Designing a minibinder against a Bacillota head-tail adaptor protein

The target is a head-tail adaptor protein from Bacillota, or possibly one domain of it. Its site is made mostly of strands and loops, including the start of the chain, with a small contribution from a helix. The binder is a helical minibinder of 79 residues. All structures and outcomes here are computed predictions, and none comes from an experiment.

Target sequence: MFVANIVPGQGFQEIQIKTKSTAKSDAGRVVNEGYKLTTKTFWGIVAEASQREKEEWKQNQHPITHTVVQYGAGVKAKATDYLVLPDGRRFYVQGVDNAGSLNVSMLYYVEERFDIK

Starting binder sequence: SSKEQMERNYKKTLDNMLAVIKKNAKSKKERKKYEKIARKLIKKARKNPINLAARFVVAVKALKKSKDPLKDLFRLMSQ

Computed backbone of the complex, before any changes:
Amino acid sequence: MFVANIVPGQGFQEIQIKTKSTAKSDAGRVVNEGYKLTTKTFWGIVAEASQREKEEWKQNQHPITHTVVQYGAGVKAKATDYLVLPDGRRFYVQGVDNAGSLNVSMLYYVEERFDIK
Amino acid sequence: SSKEQMERNYKKTLDNMLAVIKKNAKSKKERKKYEKIARKLIKKARKNPINLAARFVVAVKALKKSKDPLKDLFRLMSQ
């Protein structure tokens, strides 16, 4: 039997994407301008990561707390983006997987963060 | 309420399975076959409540290395 721990709300939520804005300085150095909220949203399911998943990602120095399954083939987030839930919780994207190459659902490996500026 | 959340989960799960079928089915016969399975799954879940959203998360994770993801998705969702 396959059961995942789904966060409160027990299902699909409309999730927003925030992405890093960067520019180059006069010396050509990349300058971080902070995170910008995009107009991109998707419906997704947030679940706690399993202990095995947490261990695997921790070993690769990319700790995670949750996974997010994206419903539909629409907009896609990428590593270094943040996913923002309707309740305001924020999740940093550590990795992305195109589930079974179906090109319909994406799987995001994410860490909940409280320090987004 | 709990019932409204459950209905949203059923509808979104069904819509996603139908989208997967539309994208990946190789014939009209295969499409009709899997559409029937998907609708039967939802009907069964309503009669004996199952958190299909949770199953979908587990199934999607299992498909990472699948050689036939449409077949495997429906096999896993039907367990």

The starting binder meets the target mainly through its first and third helices. Each trial mutates the best design so far and is compared with it.

Trial 1. Do Arg8→Met and Lys12→Arg improve binding, or are they a liability? Prediction: Neither; the pair is neutral and is not kept. In the binder's first helix, Arg8 only grazes target Trp43, whereas Met8 rests against target Phe12. Arg12 lies against target Phe12 and Trp43 just as the lysine does, which suggests that one long, positive side chain can stand in for the other.

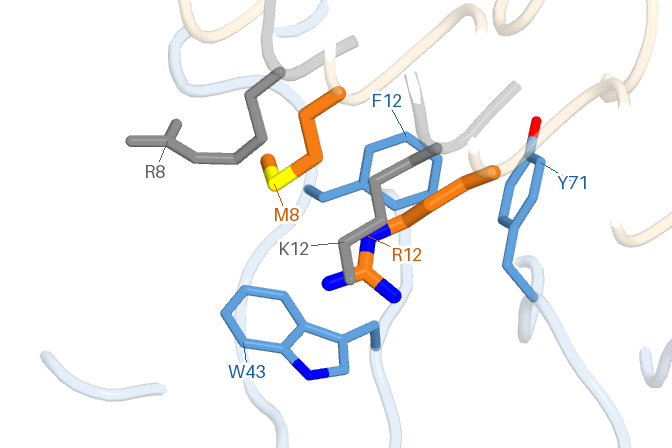
Arg8→Met and Lys12→Arg, with old side chains in gray, new ones in orange, and target Phe12, Trp43 and Tyr71 in blue. Throughout, dashed lines are the polar contacts of just the one model drawn; only those that persist from model to model count as bonds in the text.

Trial 2. Does Pro69→Ile give the target a stronger partner than the best design so far? Prediction: No, a far weaker one, so the proline stays. Pro69, in the binder's fourth helix, sits against Gly100 and Leu102 of a target loop. The isoleucine variant cannot be placed reliably on the target. Proline's compact, rigid ring may suit this loop or hold the binder's local shape.

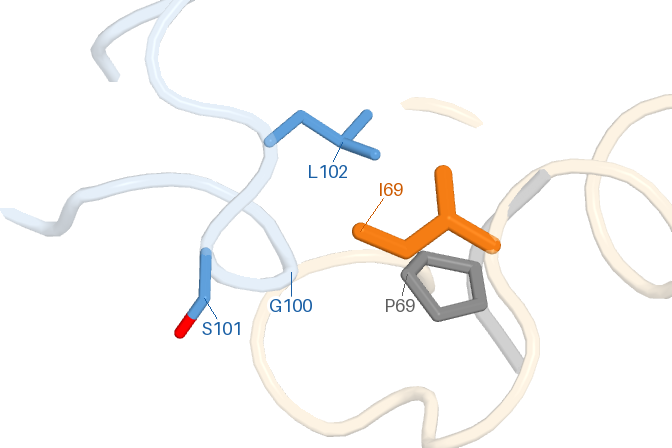
Pro69→Ile, laid onto the earlier design's pose, with target Gly100, Ser101 and Leu102.

Trial 3. Are Lys61→Arg and Leu63→Tyr deleterious to binding? Prediction: Yes, severely, and both are dropped. In the binder's third helix, Lys61 forms a salt bridge with target Glu53, hydrogen-bonds to target Thr67 and lies against target Leu107. The backbone of binder Leu63 bonds to that of target Gly100. The variant's position is uncertain; the bulkier side chains may fit poorly, but neither can be blamed alone.

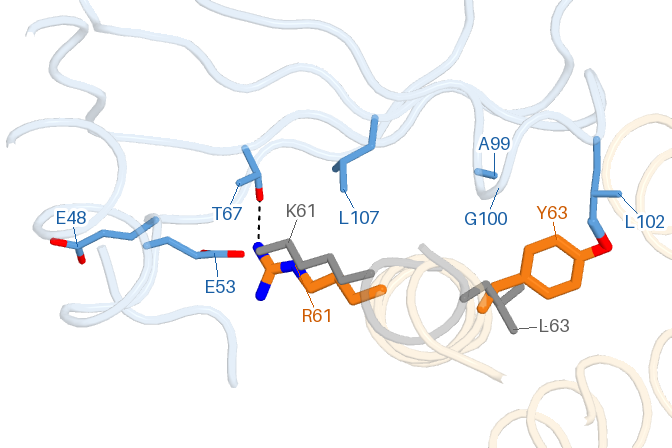
Lys61→Arg and Leu63→Tyr, with target Glu53, Thr67, Gly100, Leu102 and Leu107.

Trial 4. Do Ala53→His and Phe56→Val improve binding, or are they a liability? Prediction: They are a major liability and are discarded. In the third helix, binder Ala53 just reaches target Ile6, Phe12 and Ile45, while binder Phe56 presses on target Val69. No dependable arrangement emerges for the variant. Histidine may crowd this nonpolar patch, valine may leave it underfilled, or both.

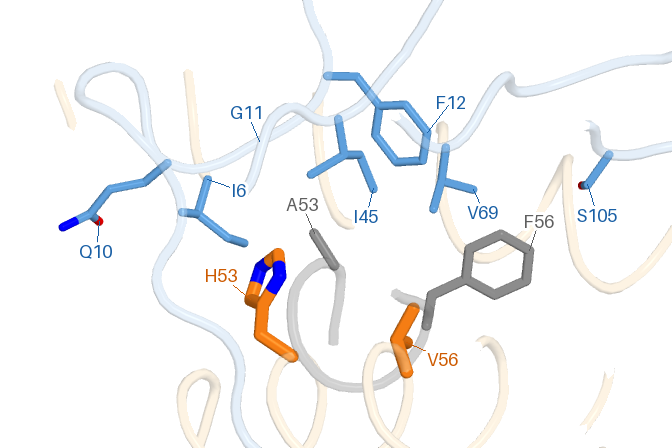
Ala53→His and Phe56→Val, laid onto the earlier design's pose, with target Ile6, Phe12, Ile45 and Val69.

Trial 5. Does Pro69→Asn make the binder a stronger partner? Prediction: No, a weaker one, and Pro69 remains. With a polar amide replacing the ring that meets target Gly100 and Leu102, the binder has no clear placement. Since both isoleucine and asparagine fall short, proline's shape or backbone constraint probably matters more than polarity.

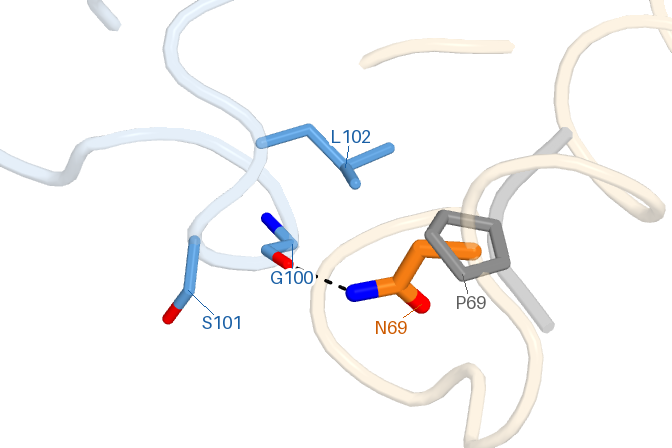
Pro69→Asn, with target Gly100, Ser101 and Leu102.

Trial 6. Is Asn16→Gln deleterious to binding? Prediction: No; it is advantageous and is carried forward. In the binder's first helix, Asn16 leans on target Tyr71 and hydrogen-bonds to the backbone of target Gly72. Gln16 keeps these contacts and adds a hydrogen bond to the backbone of target Val104. Its extra methylene appears to let the same amide group bridge neighboring target loops.

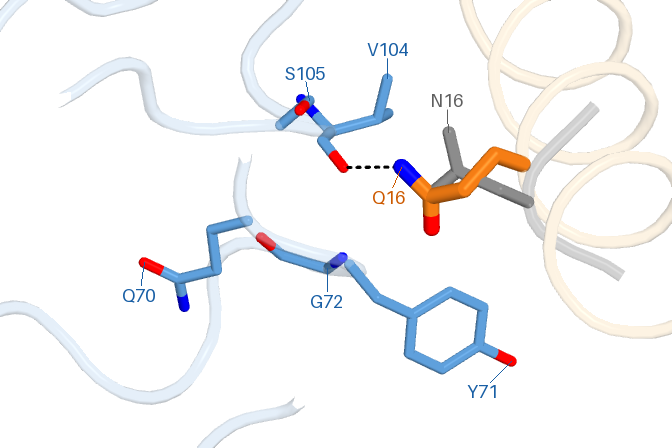
Asn16→Gln, with target Tyr71, Gly72, Val104 and Ser105.

Trial 7. Do Val57→Ile and Lys64→Asn help binding, or hinder it? Prediction: They hinder it, and neither is kept. Binder Val57 contacts target Ile45 and Val69, while Ile57 contacts target Ile45 and Tyr71. Binder Lys64 meets target Asp97 and hydrogen-bonds to target Tyr109, but the shorter Asn64 hardly reaches either. Lost reach and charge may contribute, although the binder also sits differently, which makes the cause hard to assign.

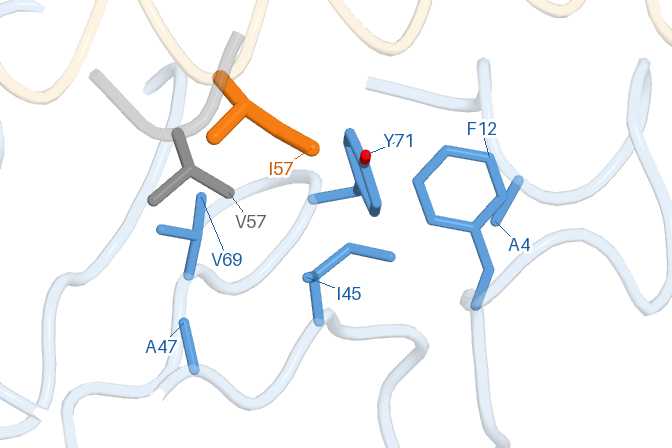
Val57→Ile, with target Ala4, Ile45, Val69 and Tyr71.

Trial 8. Does Arg55→Tyr give the target a stronger partner? Prediction: No, a weaker one, so Arg55 stays. Neither side chain at this third-helix position touches the target consistently, yet the binder shifts. It gains contacts with target Ala99 and Leu102, but loses a hydrogen bond to the backbone of target Phe12 and some packing against target Trp43 and Glu53. The effect seems indirect, perhaps arising from how the helices sit together.

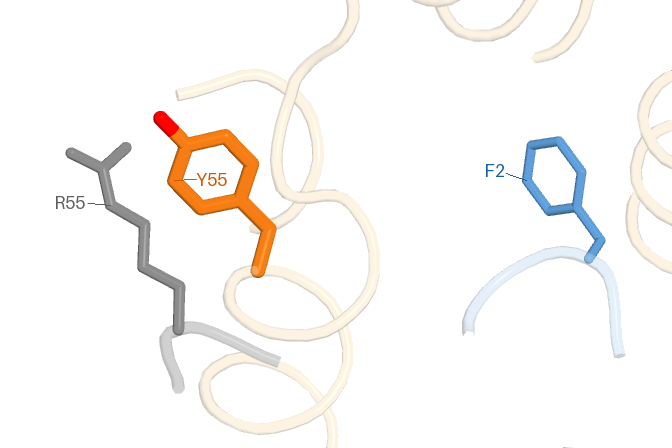
Arg55→Tyr, with target Phe2.

Trial 9. Is Leu63→Ile deleterious to binding? Prediction: No, it is neutral, and the leucine is retained. Binder Leu63 touches target Leu102 and shares a backbone hydrogen bond with target Gly100; Ile63 nestles against both without that bond. Elsewhere, hydrogen bonds to target Ser105 and the backbone of target Leu102 appear, while packing against target Glu53 and Asp97 is lost. The gains and losses plausibly cancel.

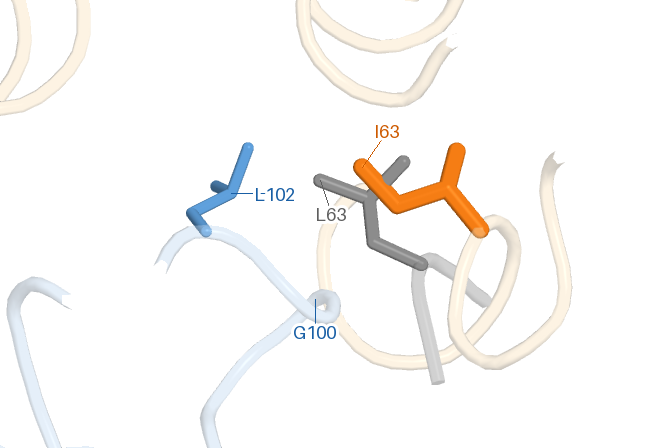
Leu63→Ile, with target Gly100 and Leu102.

Trial 10. Does Lys12→Met improve binding, or is it a liability? Prediction: It improves binding and joins Gln16 in the best design so far. Both side chains lie against target Phe12, Trp43 and Tyr71. Methionine is long and flexible but, unlike lysine or arginine, uncharged, so it is probably easier to bury among these rings. Other contacts adjust too: binder Phe56 reaches target Phe12 and binder Lys23 bonds to the backbone of target Leu102, while binder Val20 leaves target Val104.

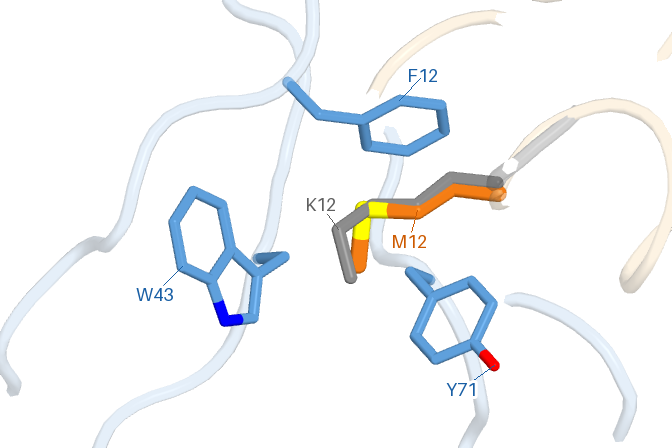
Lys12→Met, with target Phe12, Trp43 and Tyr71.

Trial 11. Does Lys61→Leu give the target a stronger partner than the best design so far? Prediction: No, a much weaker one, and it is rejected. Leucine cannot supply the lysine's salt bridge to target Glu53 or its hydrogen bond to target Thr67, and the variant finds no convincing position. This single mutation suggests that a nonpolar surface for target Leu107 is not enough here.

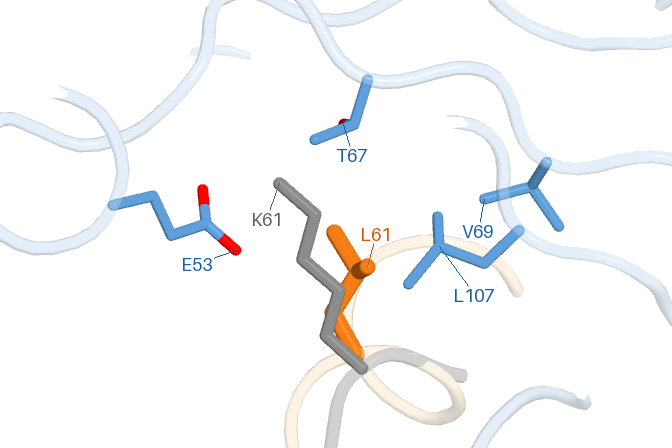
Lys61→Leu, with target Glu53, Thr67, Val69 and Leu107.

Trial 12. Are Lys3→Pro and Ile37→Met deleterious to binding? Prediction: No; together they are advantageous, and both are carried forward. Position 3 lies near the start of the binder's first helix and position 37 in its second. Neither makes lasting contact with the target before or after. The contacts do not explain the gain, and neither mutation can take sole credit.

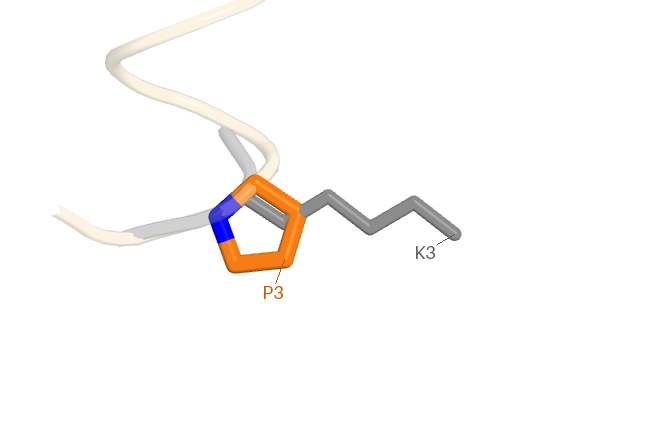
Lys3→Pro, with no target residue near enough to be drawn.

Trial 13. Does Leu63→Arg improve binding, or is it a liability? Prediction: It is a serious liability and is not adopted. Binder Leu63 now only skims target Ala99, Gly100 and Leu102. Arg63 contacts target Gly100 and forms a salt bridge with target Asp97, but the binder loses packing against target Val104 and Ile6, along with its hydrogen bond to the backbone of target Leu102. The new charge pair apparently fails to repay the disturbance.

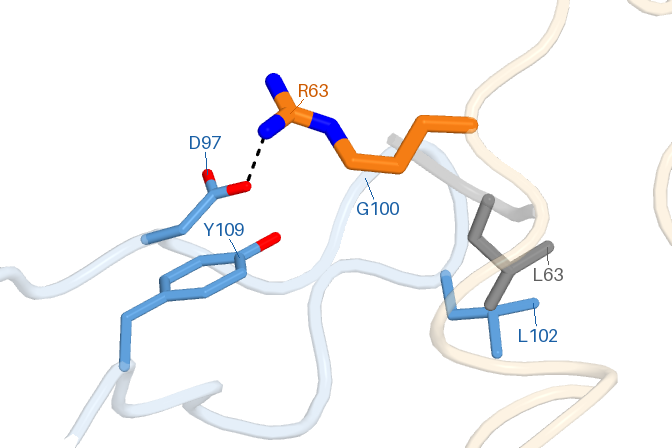
Leu63→Arg, with target Asp97, Gly100, Leu102 and Tyr109.

Trial 14. Do Asn9→Pro and Lys61→Asn make the binder a stronger partner? Prediction: No, a far weaker one, so both are dropped. Binder Asn9 hydrogen-bonds to the backbone of target Gln10 and Phe12; proline has no such polar group and can distort a helix. Asn61 lacks the lysine's length and its charge for target Glu53. Either change could be responsible, and the variant's contacts cannot be read with confidence.

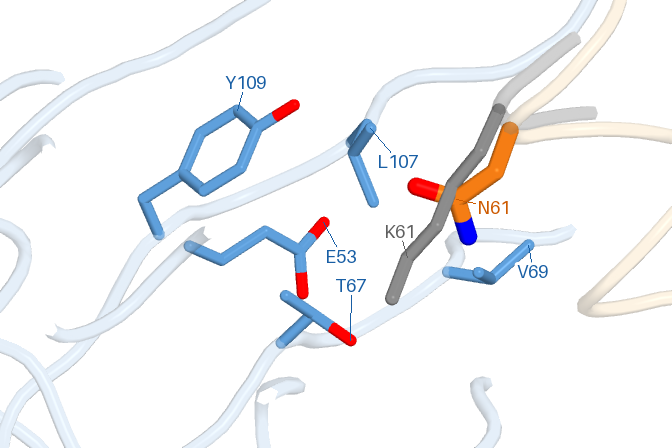
Lys61→Asn, with target Glu53, Thr67, Leu107 and Tyr109.

Trial 15. Are Asn9→Glu and Lys64→Tyr deleterious to binding? Prediction: Yes, strongly, and neither is retained. Binder Glu9 bonds to the backbone of target Gly9 instead of target Gln10 and Phe12. Binder Tyr64 still touches target Asp97, but loses the lysine's packing against target Leu107 and its hydrogen bond to target Tyr109. Removing a positive charge beside the aspartate may also hurt, though the two mutations' effects cannot be separated.

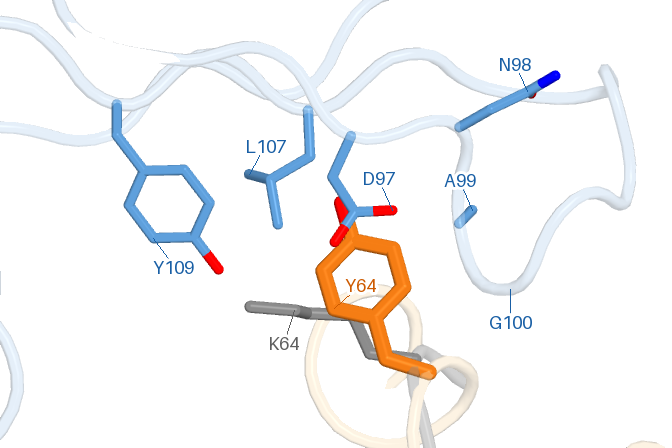
Lys64→Tyr, with target Asp97, Leu107 and Tyr109.

Trial 16. Does Arg8→Phe improve binding, or is it a liability? Prediction: It is a liability, and Arg8 stays. In the best design so far, the arginine rests on target Trp43, and phenylalanine does the same, so the contacts leave the loss unexplained. One possibility is that the tryptophan ring favors a positive neighbor over another ring.

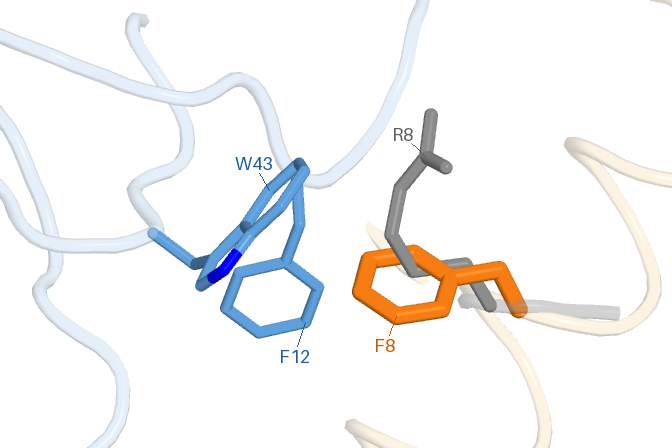
Arg8→Phe, with target Phe12 and Trp43.

Trial 17. Do Lys61→Tyr and Leu63→Phe give the target a stronger partner? Prediction: No, a much weaker one, and the pair is discarded. Binder Tyr61 keeps the lysine's neighbors and hydrogen-bonds to target Glu53 and Thr67, but forms no salt bridge. Binder Phe63 settles against target Leu102, which the leucine only brushes, while binder Lys64 loses its packing against target Asp97 and Leu107. The missing charge may matter, as may the added bulk at either position.

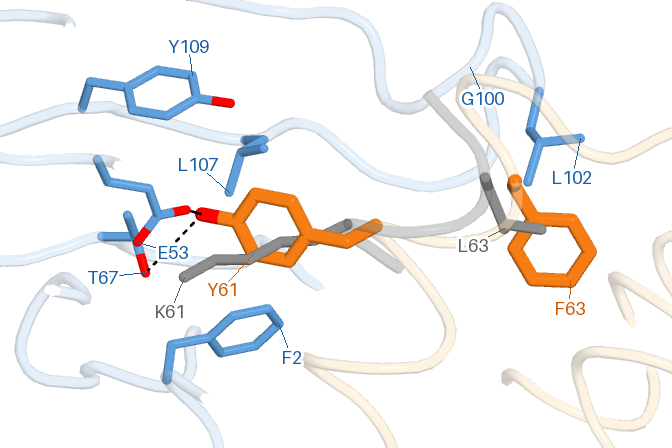
Lys61→Tyr and Leu63→Phe, with target Glu53, Thr67, Leu102 and Leu107.

Trial 18. Are Leu63→Gln and Gln79→Leu deleterious to binding? Prediction: Yes, they are, and both are set aside. Binder Gln63, like the leucine, makes only glancing contact with target Ala99 and Gly100. At the binder's tail, Gln79 lies against target Met1 and Phe2 and hydrogen-bonds to the latter's backbone, whereas Leu79 makes no persistent contact. Releasing the tail is a plausible cause, though it is not tested alone.

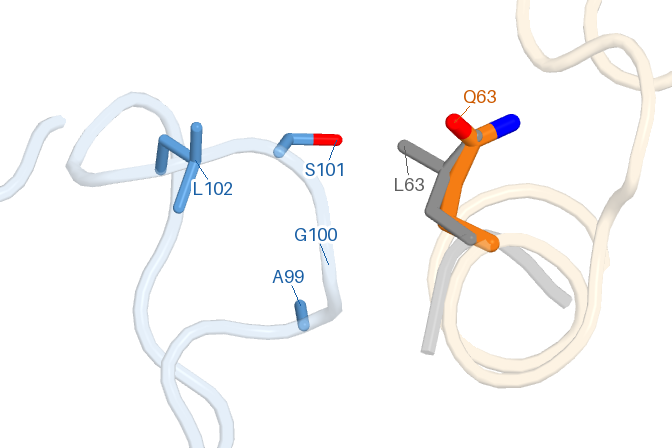
Leu63→Gln, with target Ala99, Gly100 and Leu102.

Trial 19. Does Ala54→Pro improve binding, or is it a liability? Prediction: Neither; it is neutral, so Ala54 stays. Both residues fit against target Val3 and Ile6 and share a backbone hydrogen bond with target Ala4. The variant adds a contact between binder Val58 and target Ala4, without evident benefit. This third-helix position seems to accept either compact residue.

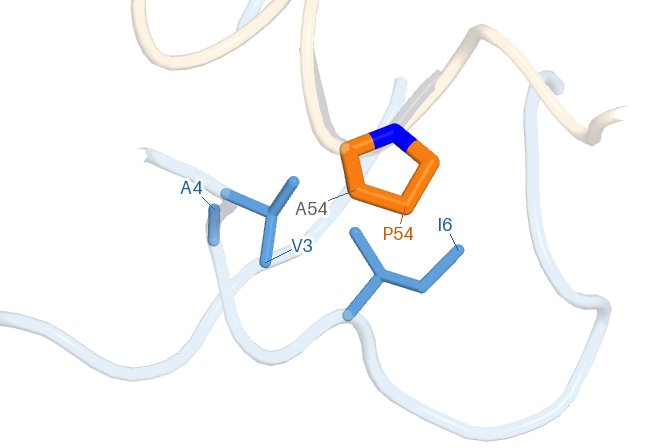
Ala54→Pro, with target Val3, Ala4 and Ile6.

The best design overall carries Lys3→Pro, Lys12→Met, Asn16→Gln and Ile37→Met. It is predicted to bind far better than the starting design, and its interface is modelled with confidence.

Final binder sequence: SSPEQMERNYKMTLDQMLAVIKKNAKSKKERKKYEKMARKLIKKARKNPINLAARFVVAVKALKKSKDPLKDLFRLMSQ

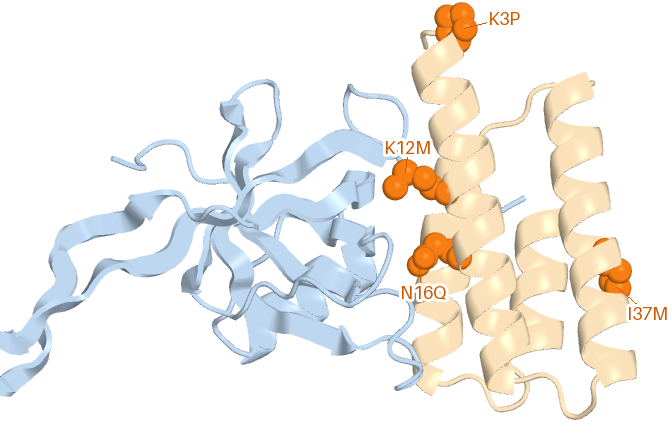
The whole final complex, with the target in pale blue, the binder in pale orange, and side chains that differ from the start as orange spheres.

What does this target want from a binder? Along the binder's first helix, the predictions favor an uncharged, flexible methionine at position 12 against target Phe12, Trp43 and Tyr71, and a glutamine at 16 long enough to reach the backbone of target Gly72 and Val104. Binder Asn9, Lys23 and, at the tail, Gln79 also hydrogen-bond to the target's backbone.

Along the third helix, the favored design has small residues at 53 and 54 and the nonpolar Phe56, Val57, Val58 and Val60, together covering the start of the target chain and its Ile45 and Val69. Lysine is favored at 61, pairing with target Glu53 and Thr67, and at 64, beside target Asp97 and Tyr109. Every variant replacing either lysine fares worse, although only Lys61→Leu isolates the effect. The predictions also favor keeping binder Pro69, a leucine or isoleucine at 63, and the pair Pro3 and Met37 away from the interface.

They argue against arginine at binder position 63, phenylalanine at 8 and tyrosine at 55, and more broadly against gaining a new contact at the cost of the existing fit.